A leucine on a strand of the target, 6-phosphogluconate dehydrogenase from Enterobacterales, sits at the centre of this site, where the framework, CDR2 and CDR3 of a nanobody binder all meet it. The structures and binding effects described here come from computation, not experiment.

Target sequence, which covers part of the enzyme: MSKQQIGVVGMAVMGRNLALNIESRGYTVSIFNRSREKTEEVVAENPDKKLVPYYTVKEFVESLETPRRILLMVKAGAGTDAAIDP

Starting nanobody: DVQLVESGGGLVQPGGSLRLSCAASGFTSSLSSMGWFRQAPGKEREFIGAINWRLDAIYYAVSEKGRFTISRDNSKNTLYLQMNSLRPEDTAVYYCAASSEDPIFPEIEDFAYWGQGTLVTVSS

Here is the predicted structure of the unmutated complex.
């Protein structure tokens, strides 16, 4: 199975827009979110885009060629106690 | 044990560039990852990016994609952060961090070793 060059973690608005932007440049993009519902949403809304969903961390990591390039969506906070919690 | 020392911080004008370095010393053979965080006044320490050489992976926070580049010296002792197109909101103390864990998605709690930080001020 072919491997993707880049992965995006976090399918809130900023993350999905970034994934779509990268796809528009000619890449097939691996996508992952802790809540599978958001990943399912993105795929359902963009059925003709080269976004490949994965629903486990292992499958997501294994989908990427090395050196793996992973873009992490930092959870948007109010400027306090925001933590990276993927 | 492991010691981390950052350097390269300073005053830079908006639109400018800086390259930060982090030298690691001591028992570095146990490390799997090094990364950069920053803390602006009144804010939480935030992730910028990291390299995990056991997974052969490079991570970037989505918000900084495209302006910052993380790289590592092949000797495994030095991590770099190249920062371009700097803006006043990039003003912060920049911290180097290292981990002997093998985190697939890096979290601040995964990093046991921290430098003292280097101040970057972006101001005209």
């Amino acid at each position: 199975m072919s491997k993707q060059q880049i992965g995006v973690v976090g399918m809130a608005v900023m993350g999905r827009n970034l994934a779509l932007n990268i796809e528009s440049r000619g890449y097939t993009v691996s996508i992952f979110n802790r809540s599978r519902e958001k990943t399912e949403e993105v795929v359902a809304e963009n059925p003709d885009k080269k976004l490949v969903p994965y629903y486990t961390v292992k499958e997501f990591v294994e989908s990427l060629e090395t050196p793996r390039r992973i873009l992490l969506m930092v959870k948007a906070g109010a400027g306090t106690d925001a933590a990276i919690d993927p | 044990d492991v010691q981390l020392v950052e350097s390269g911080g300073g005053l830079v004008q908006p639109g400018g560039s800086l390259r930060l370095s982090c030298a690691a010393s001591g028992f570095t053979s146990s490390l799997s990852s090094m990364g950069w965080f920053r803390q602006a006044p009144g804010k939480e320490r935030e992730f910028i990016g990291a390299i995990n050489w056991r997974l052969d992976a490079i991570y970037y926070a989505v918000s900084e994609k495209g302006r910052f580049t993380i790289s590592r010296d092949n000797s495994k002792n030095t991590l770099y952060l190249q920062m371009n197109s700097l803006r006043p909101e990039d003003t912060a103390v920049y911290y180097c961090a290292a981990s002997s864990e093998d985190p697939i998605f890096p979290e601040i709690e995964d990093f046991a070793y921290w430098g003292q930080g280097t101040l970057v001020t972006v101001s005209s």

Numbering is sequential along each chain and follows no antibody scheme. The central leucine is target L72. In the starting design, binder D56, I58, Y60 and V62 form backbone hydrogen bonds along target R68, I70 and L72, while CDR3 residues I104, F105 and P106 cover a neighbouring hydrophobic patch. Each step makes a substitution in the baseline, the best design so far.

## Step 1: position 105

After F to L at position 105, in CDR3, the predicted affinity is higher. Phenylalanine touches target V9, F32, V57, F60 and L72; leucine keeps only V9, F32 and V57. Binder I104 gains target V61, while binder Y60 and V62 lose target L71 and M14, respectively. The smaller side chain may let the loop settle more comfortably. This variant becomes the baseline.

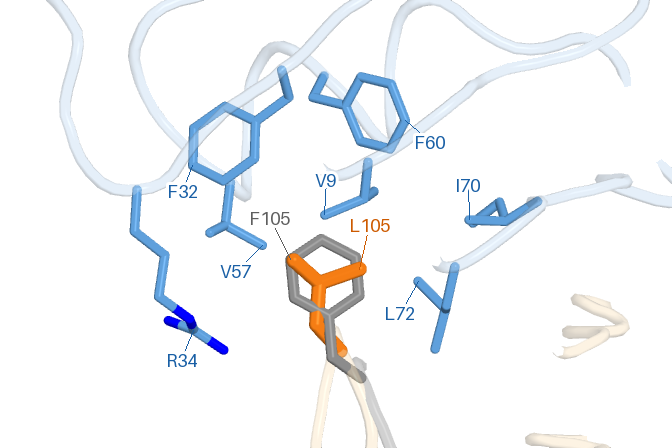
F to L at position 105, with the old side chain gray, the new one orange, and target residues including V9, F32 and V57 blue. Each close-up shows one of several predicted models, with close polar atoms joined by dashes; some don't hold up in repeat predictions, and the text doesn't count them.

## Step 2: position 59

Y to W at position 59, in CDR2, is flagged for a predicted affinity loss. Tyrosine lies against target I70 and L72. Tryptophan keeps I70 but trades L72 for target V9 and V61, and binder L105 loses target F32 as the pose shifts. The larger ring may crowd the patch that CDR3 occupies.

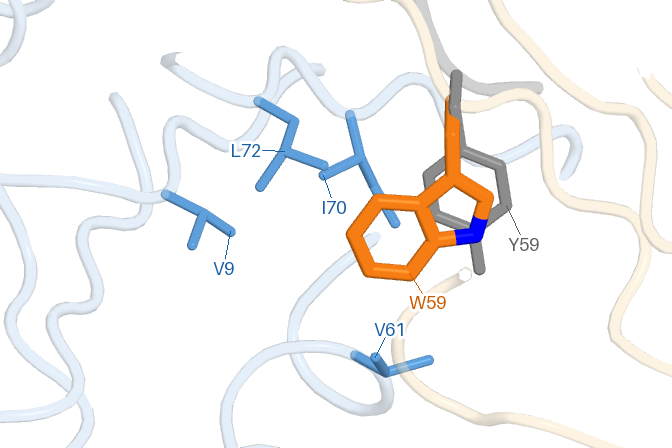
Y to W at position 59, with target V9, V61, I70 and L72.

## Step 3: position 57

What A to T at position 57 does is reduce predicted binding. This CDR2 alanine only grazes target R68, whereas threonine hydrogen-bonds to R68 and rests against it and I70. The pose shifts, so the added contacts may come at the expense of the surrounding fit.

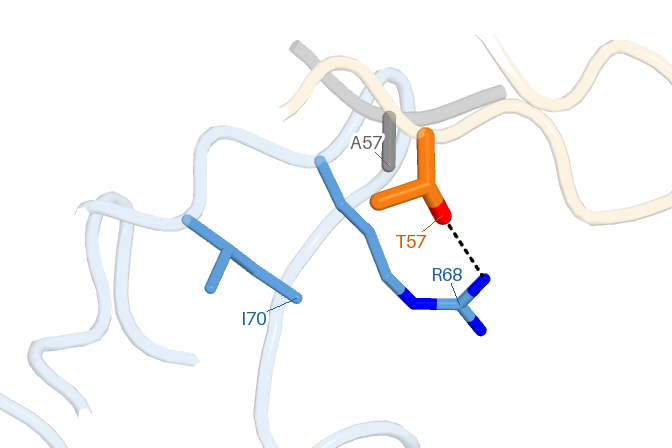
A to T at position 57, with target R68 and I70.

## Step 4: position 57

Versus the baseline, the variant with A to V at position 57 is expected to be the weaker binder. Valine also reaches target R68 and I70 and moves the pose. Since it resembles threonine in shape but lacks the hydroxyl, bulk is a likelier cause than polarity.

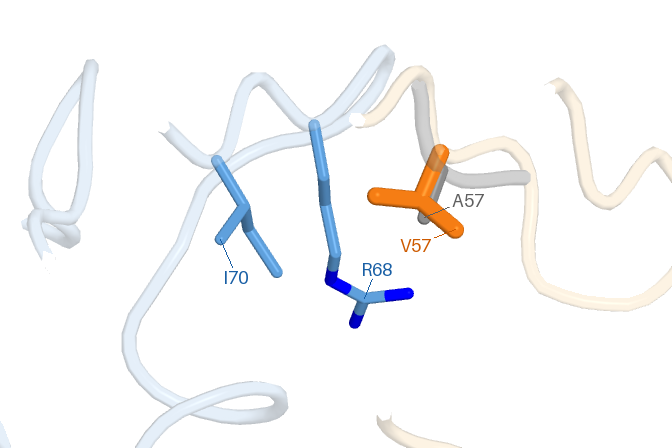
A to V at position 57, with target R68 and I70.

## Step 5: position 109

After E to D at position 109, the predicted affinity is about the same. Neither acidic residue makes lasting contact with the target from this part of CDR3, so shortening the side chain seems to matter little, although the pose moves. The baseline keeps glutamate.

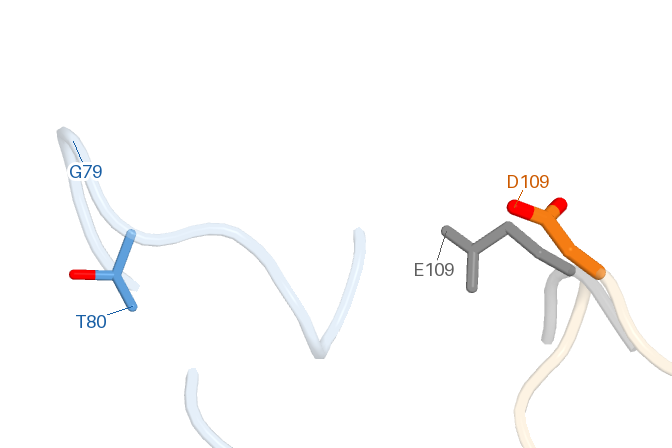
E to D at position 109, with target G79 and T80.

## Step 6: position 108

I to E at position 108 registers as roughly neutral for predicted affinity. The pose shifts, but neither side chain steadily engages the target, which may be why this CDR3 position tolerates a charge. The substitution is not carried forward.

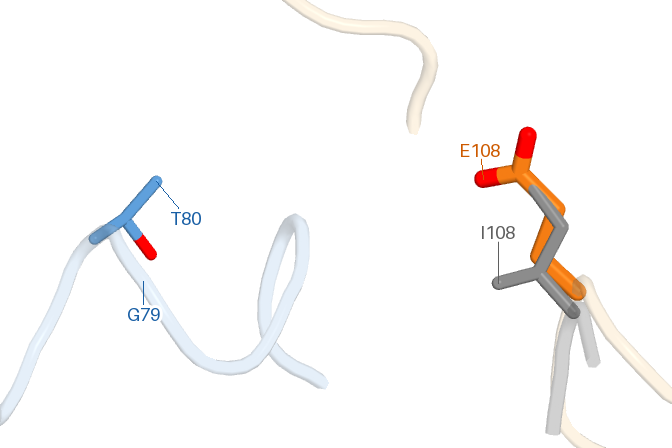
I to E at position 108, with target G79 and T80.

## Step 7: position 107

The effect of E to G at position 107 is to weaken modelled binding. The CDR3 glutamate forms a salt bridge with target R34; glycine has no stable contact, and the pose changes. Losing the charge pair is a plausible cause, and glycine may also loosen the loop.

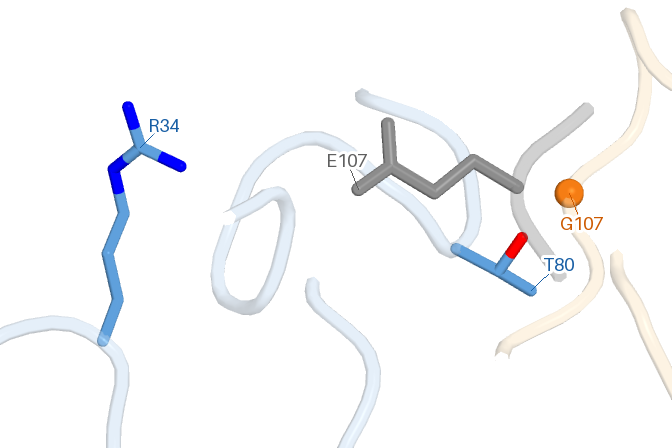
E to G at position 107, with target R34 and T80.

## Step 8: position 106

Compared with the baseline, P to L at position 106 gives a weaker predicted binder. Proline sits against target L72, which leucine only brushes in a shifted pose. The proline ring probably both supplies the contact and holds CDR3 in shape.

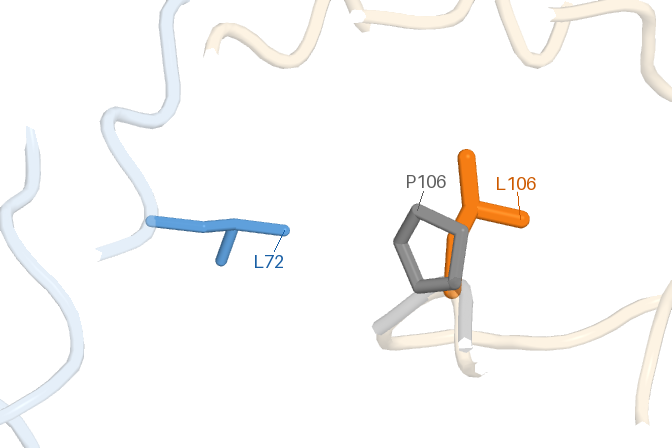
P to L at position 106, with target L72.

## Step 9: position 104

After I to L at position 104, the predicted affinity is much higher. Isoleucine contacts V57 and V61 on a target helix, and leucine adds K58. The pose adjusts, and binder L105 gains target I70. As the two residues are isomers, shape is the likely explanation: branching farther from the backbone may suit the helix surface. This variant becomes the baseline.

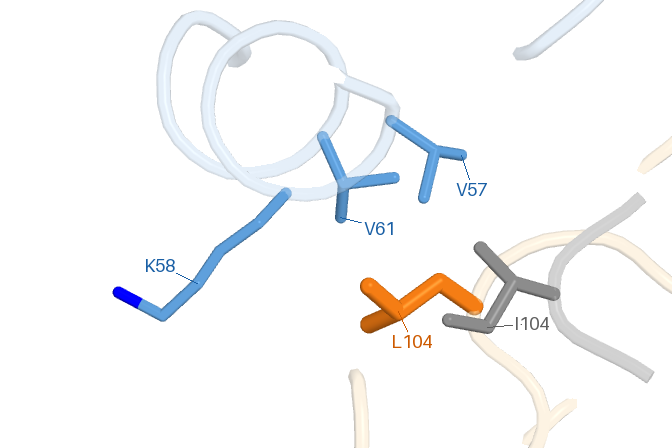
I to L at position 104, with target V57, K58 and V61.

## Step 10: position 57

A to I at position 57 is flagged for a loss of computed affinity. Isoleucine leans on target R68 and I70, where alanine scarcely reaches R68, but the pose shifts and binder P106 loses target L72. As with threonine and valine, a branched side chain seems to wedge the paired strands out of their preferred position.

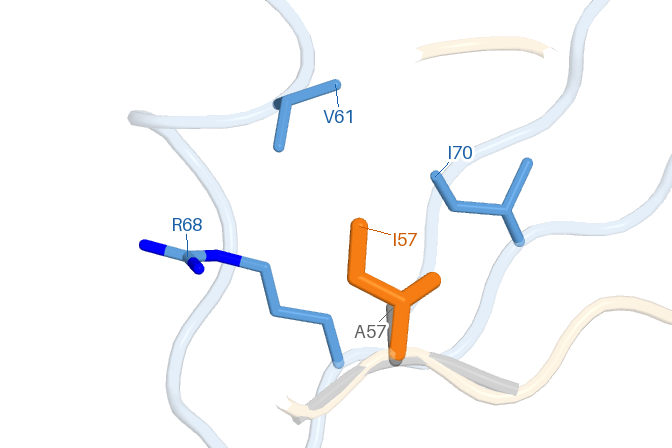
A to I at position 57, with target V61, R68 and I70.

## Step 11: position 59

What Y to L at position 59 does is sharply reduce predicted binding. Leucine retains target I70 but not L72, and binder L104 loses target V61. A shorter, branched side chain apparently cannot cover the strand as the flat ring does.

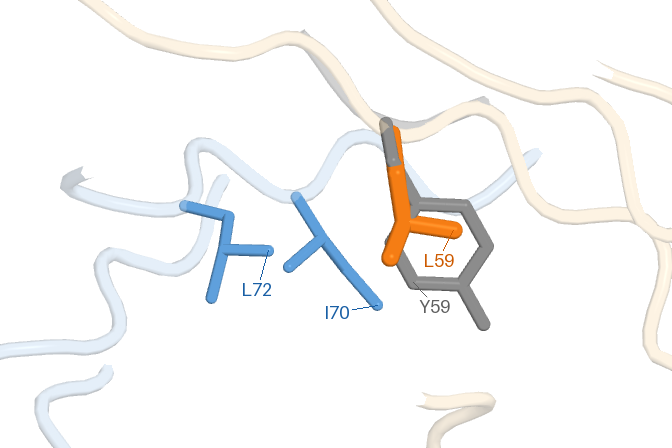
Y to L at position 59, with target I70 and L72.

## Step 12: position 59

Versus the baseline, the variant with Y to M at position 59 is expected to bind far more weakly. Methionine preserves the contacts with target I70 and L72, yet binder L104 again loses target V61. Reaching L72 is therefore not enough, and the shape of tyrosine may also help support CDR3.

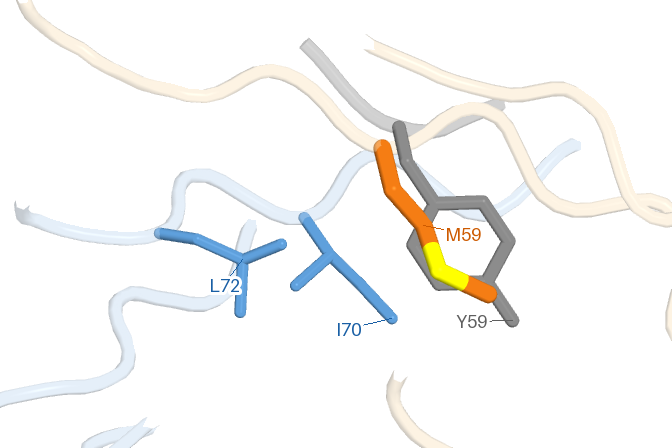
Y to M at position 59, with target I70 and L72.

## Step 13: position 105

After L to I at position 105, the modelled affinity is lower. Leucine touches target V9, V57 and I70; isoleucine keeps V57 but exchanges the others for F60 and L72. Branching next to the backbone may steer the side chain away from the better-fitting part of the patch.

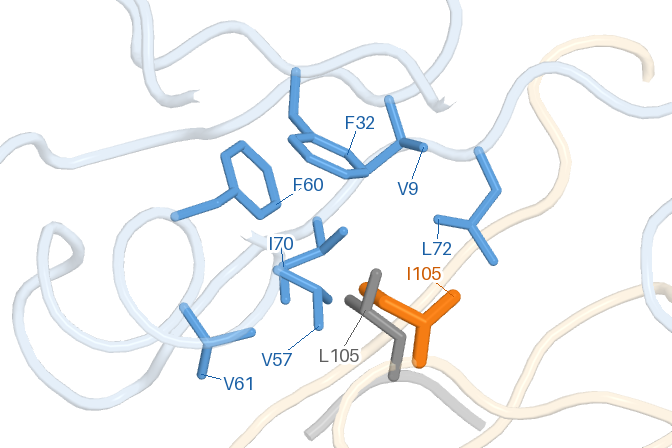
L to I at position 105, with target residues including V9, V57, F60, I70 and L72.

## Step 14: position 105

L to V at position 105 is flagged for a large predicted affinity loss. Valine gives up target V9 and I70 and meets only V57 and L72. The pose shifts, and binder F47 gains target V74. Valine branches like isoleucine but fills less space, which may explain the greater penalty.

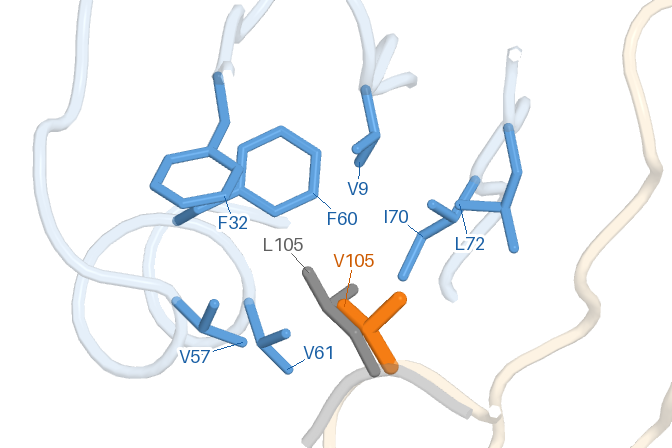
L to V at position 105, with target residues including V9, V57, I70 and L72.

## Step 15: position 106

On the baseline that now carries L104, P to L at position 106 greatly reduces predicted binding. The contact with target L72 gives way to a glancing one with I84, and binder L104 loses target V61. This again suggests that proline positions the surrounding loop.

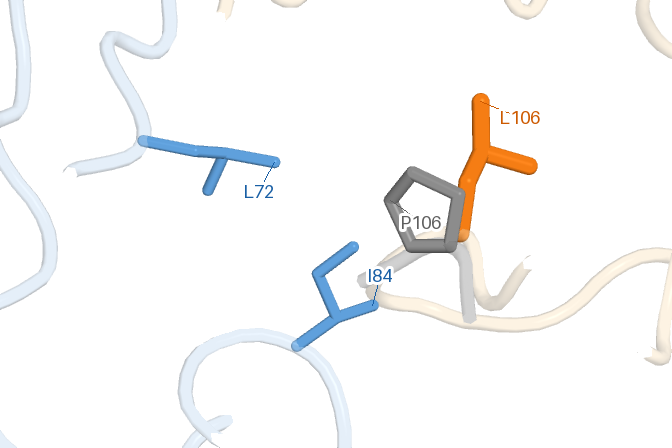
P to L at position 106, with target L72 and I84.

## Step 16: position 58

Compared with the baseline, I to D at position 58 is predicted to give about as good a binder. Both residues hydrogen-bond to target R68 and I70 through the backbone, which probably explains why the side chain matters little at this CDR2 position. Binder A57 gains firmer contact with target R68. The baseline keeps isoleucine.

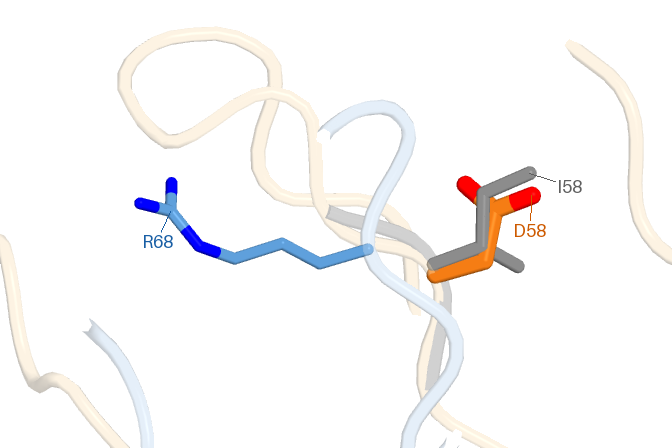
I to D at position 58, with target R68.

## The resulting design

The best design in the series combines F to L at position 105 with I to L at position 104, and its predicted binding is far stronger than that of the start.

Final sequence: DVQLVESGGGLVQPGGSLRLSCAASGFTSSLSSMGWFRQAPGKEREFIGAINWRLDAIYYAVSEKGRFTISRDNSKNTLYLQMNSLRPEDTAVYYCAASSEDPLLPEIEDFAYWGQGTLVTVSS

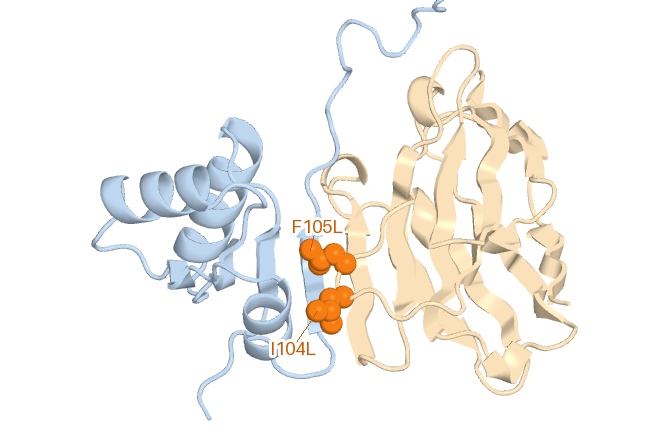
The whole final complex, with the target pale blue, the binder pale orange and the substituted side chains L104 and L105 as orange spheres.

## What the target wants

The predictions favor a binder that pairs its backbone with the target strand from R68 to L72, through binder positions 56, 58, 60 and 62, and covers the adjacent hydrophobic surface with well-fitted side chains. In CDR3, that means leucine at 104 against target V57, K58 and V61, leucine at 105 against target V9, V57 and I70, and proline at 106 against target L72. Tyrosine at 59 spans target I70 and L72, while framework F47 and V62 add hydrophobic contacts that these steps do not test. Glutamate is preferred to glycine at 107, although its salt bridge with target R34 is not a steady feature of the final complex.

The predictions disfavor branched bulk in place of alanine at 57, isoleucine at 104, and phenylalanine, isoleucine or valine at 105. They also disfavor leucine at 106 and tryptophan, leucine or methionine at 59. Binder positions 58, 108 and 109 tolerate the acidic residues tried. Throughout, side-chain shape appears to be a better guide to predicted binding than added contact alone.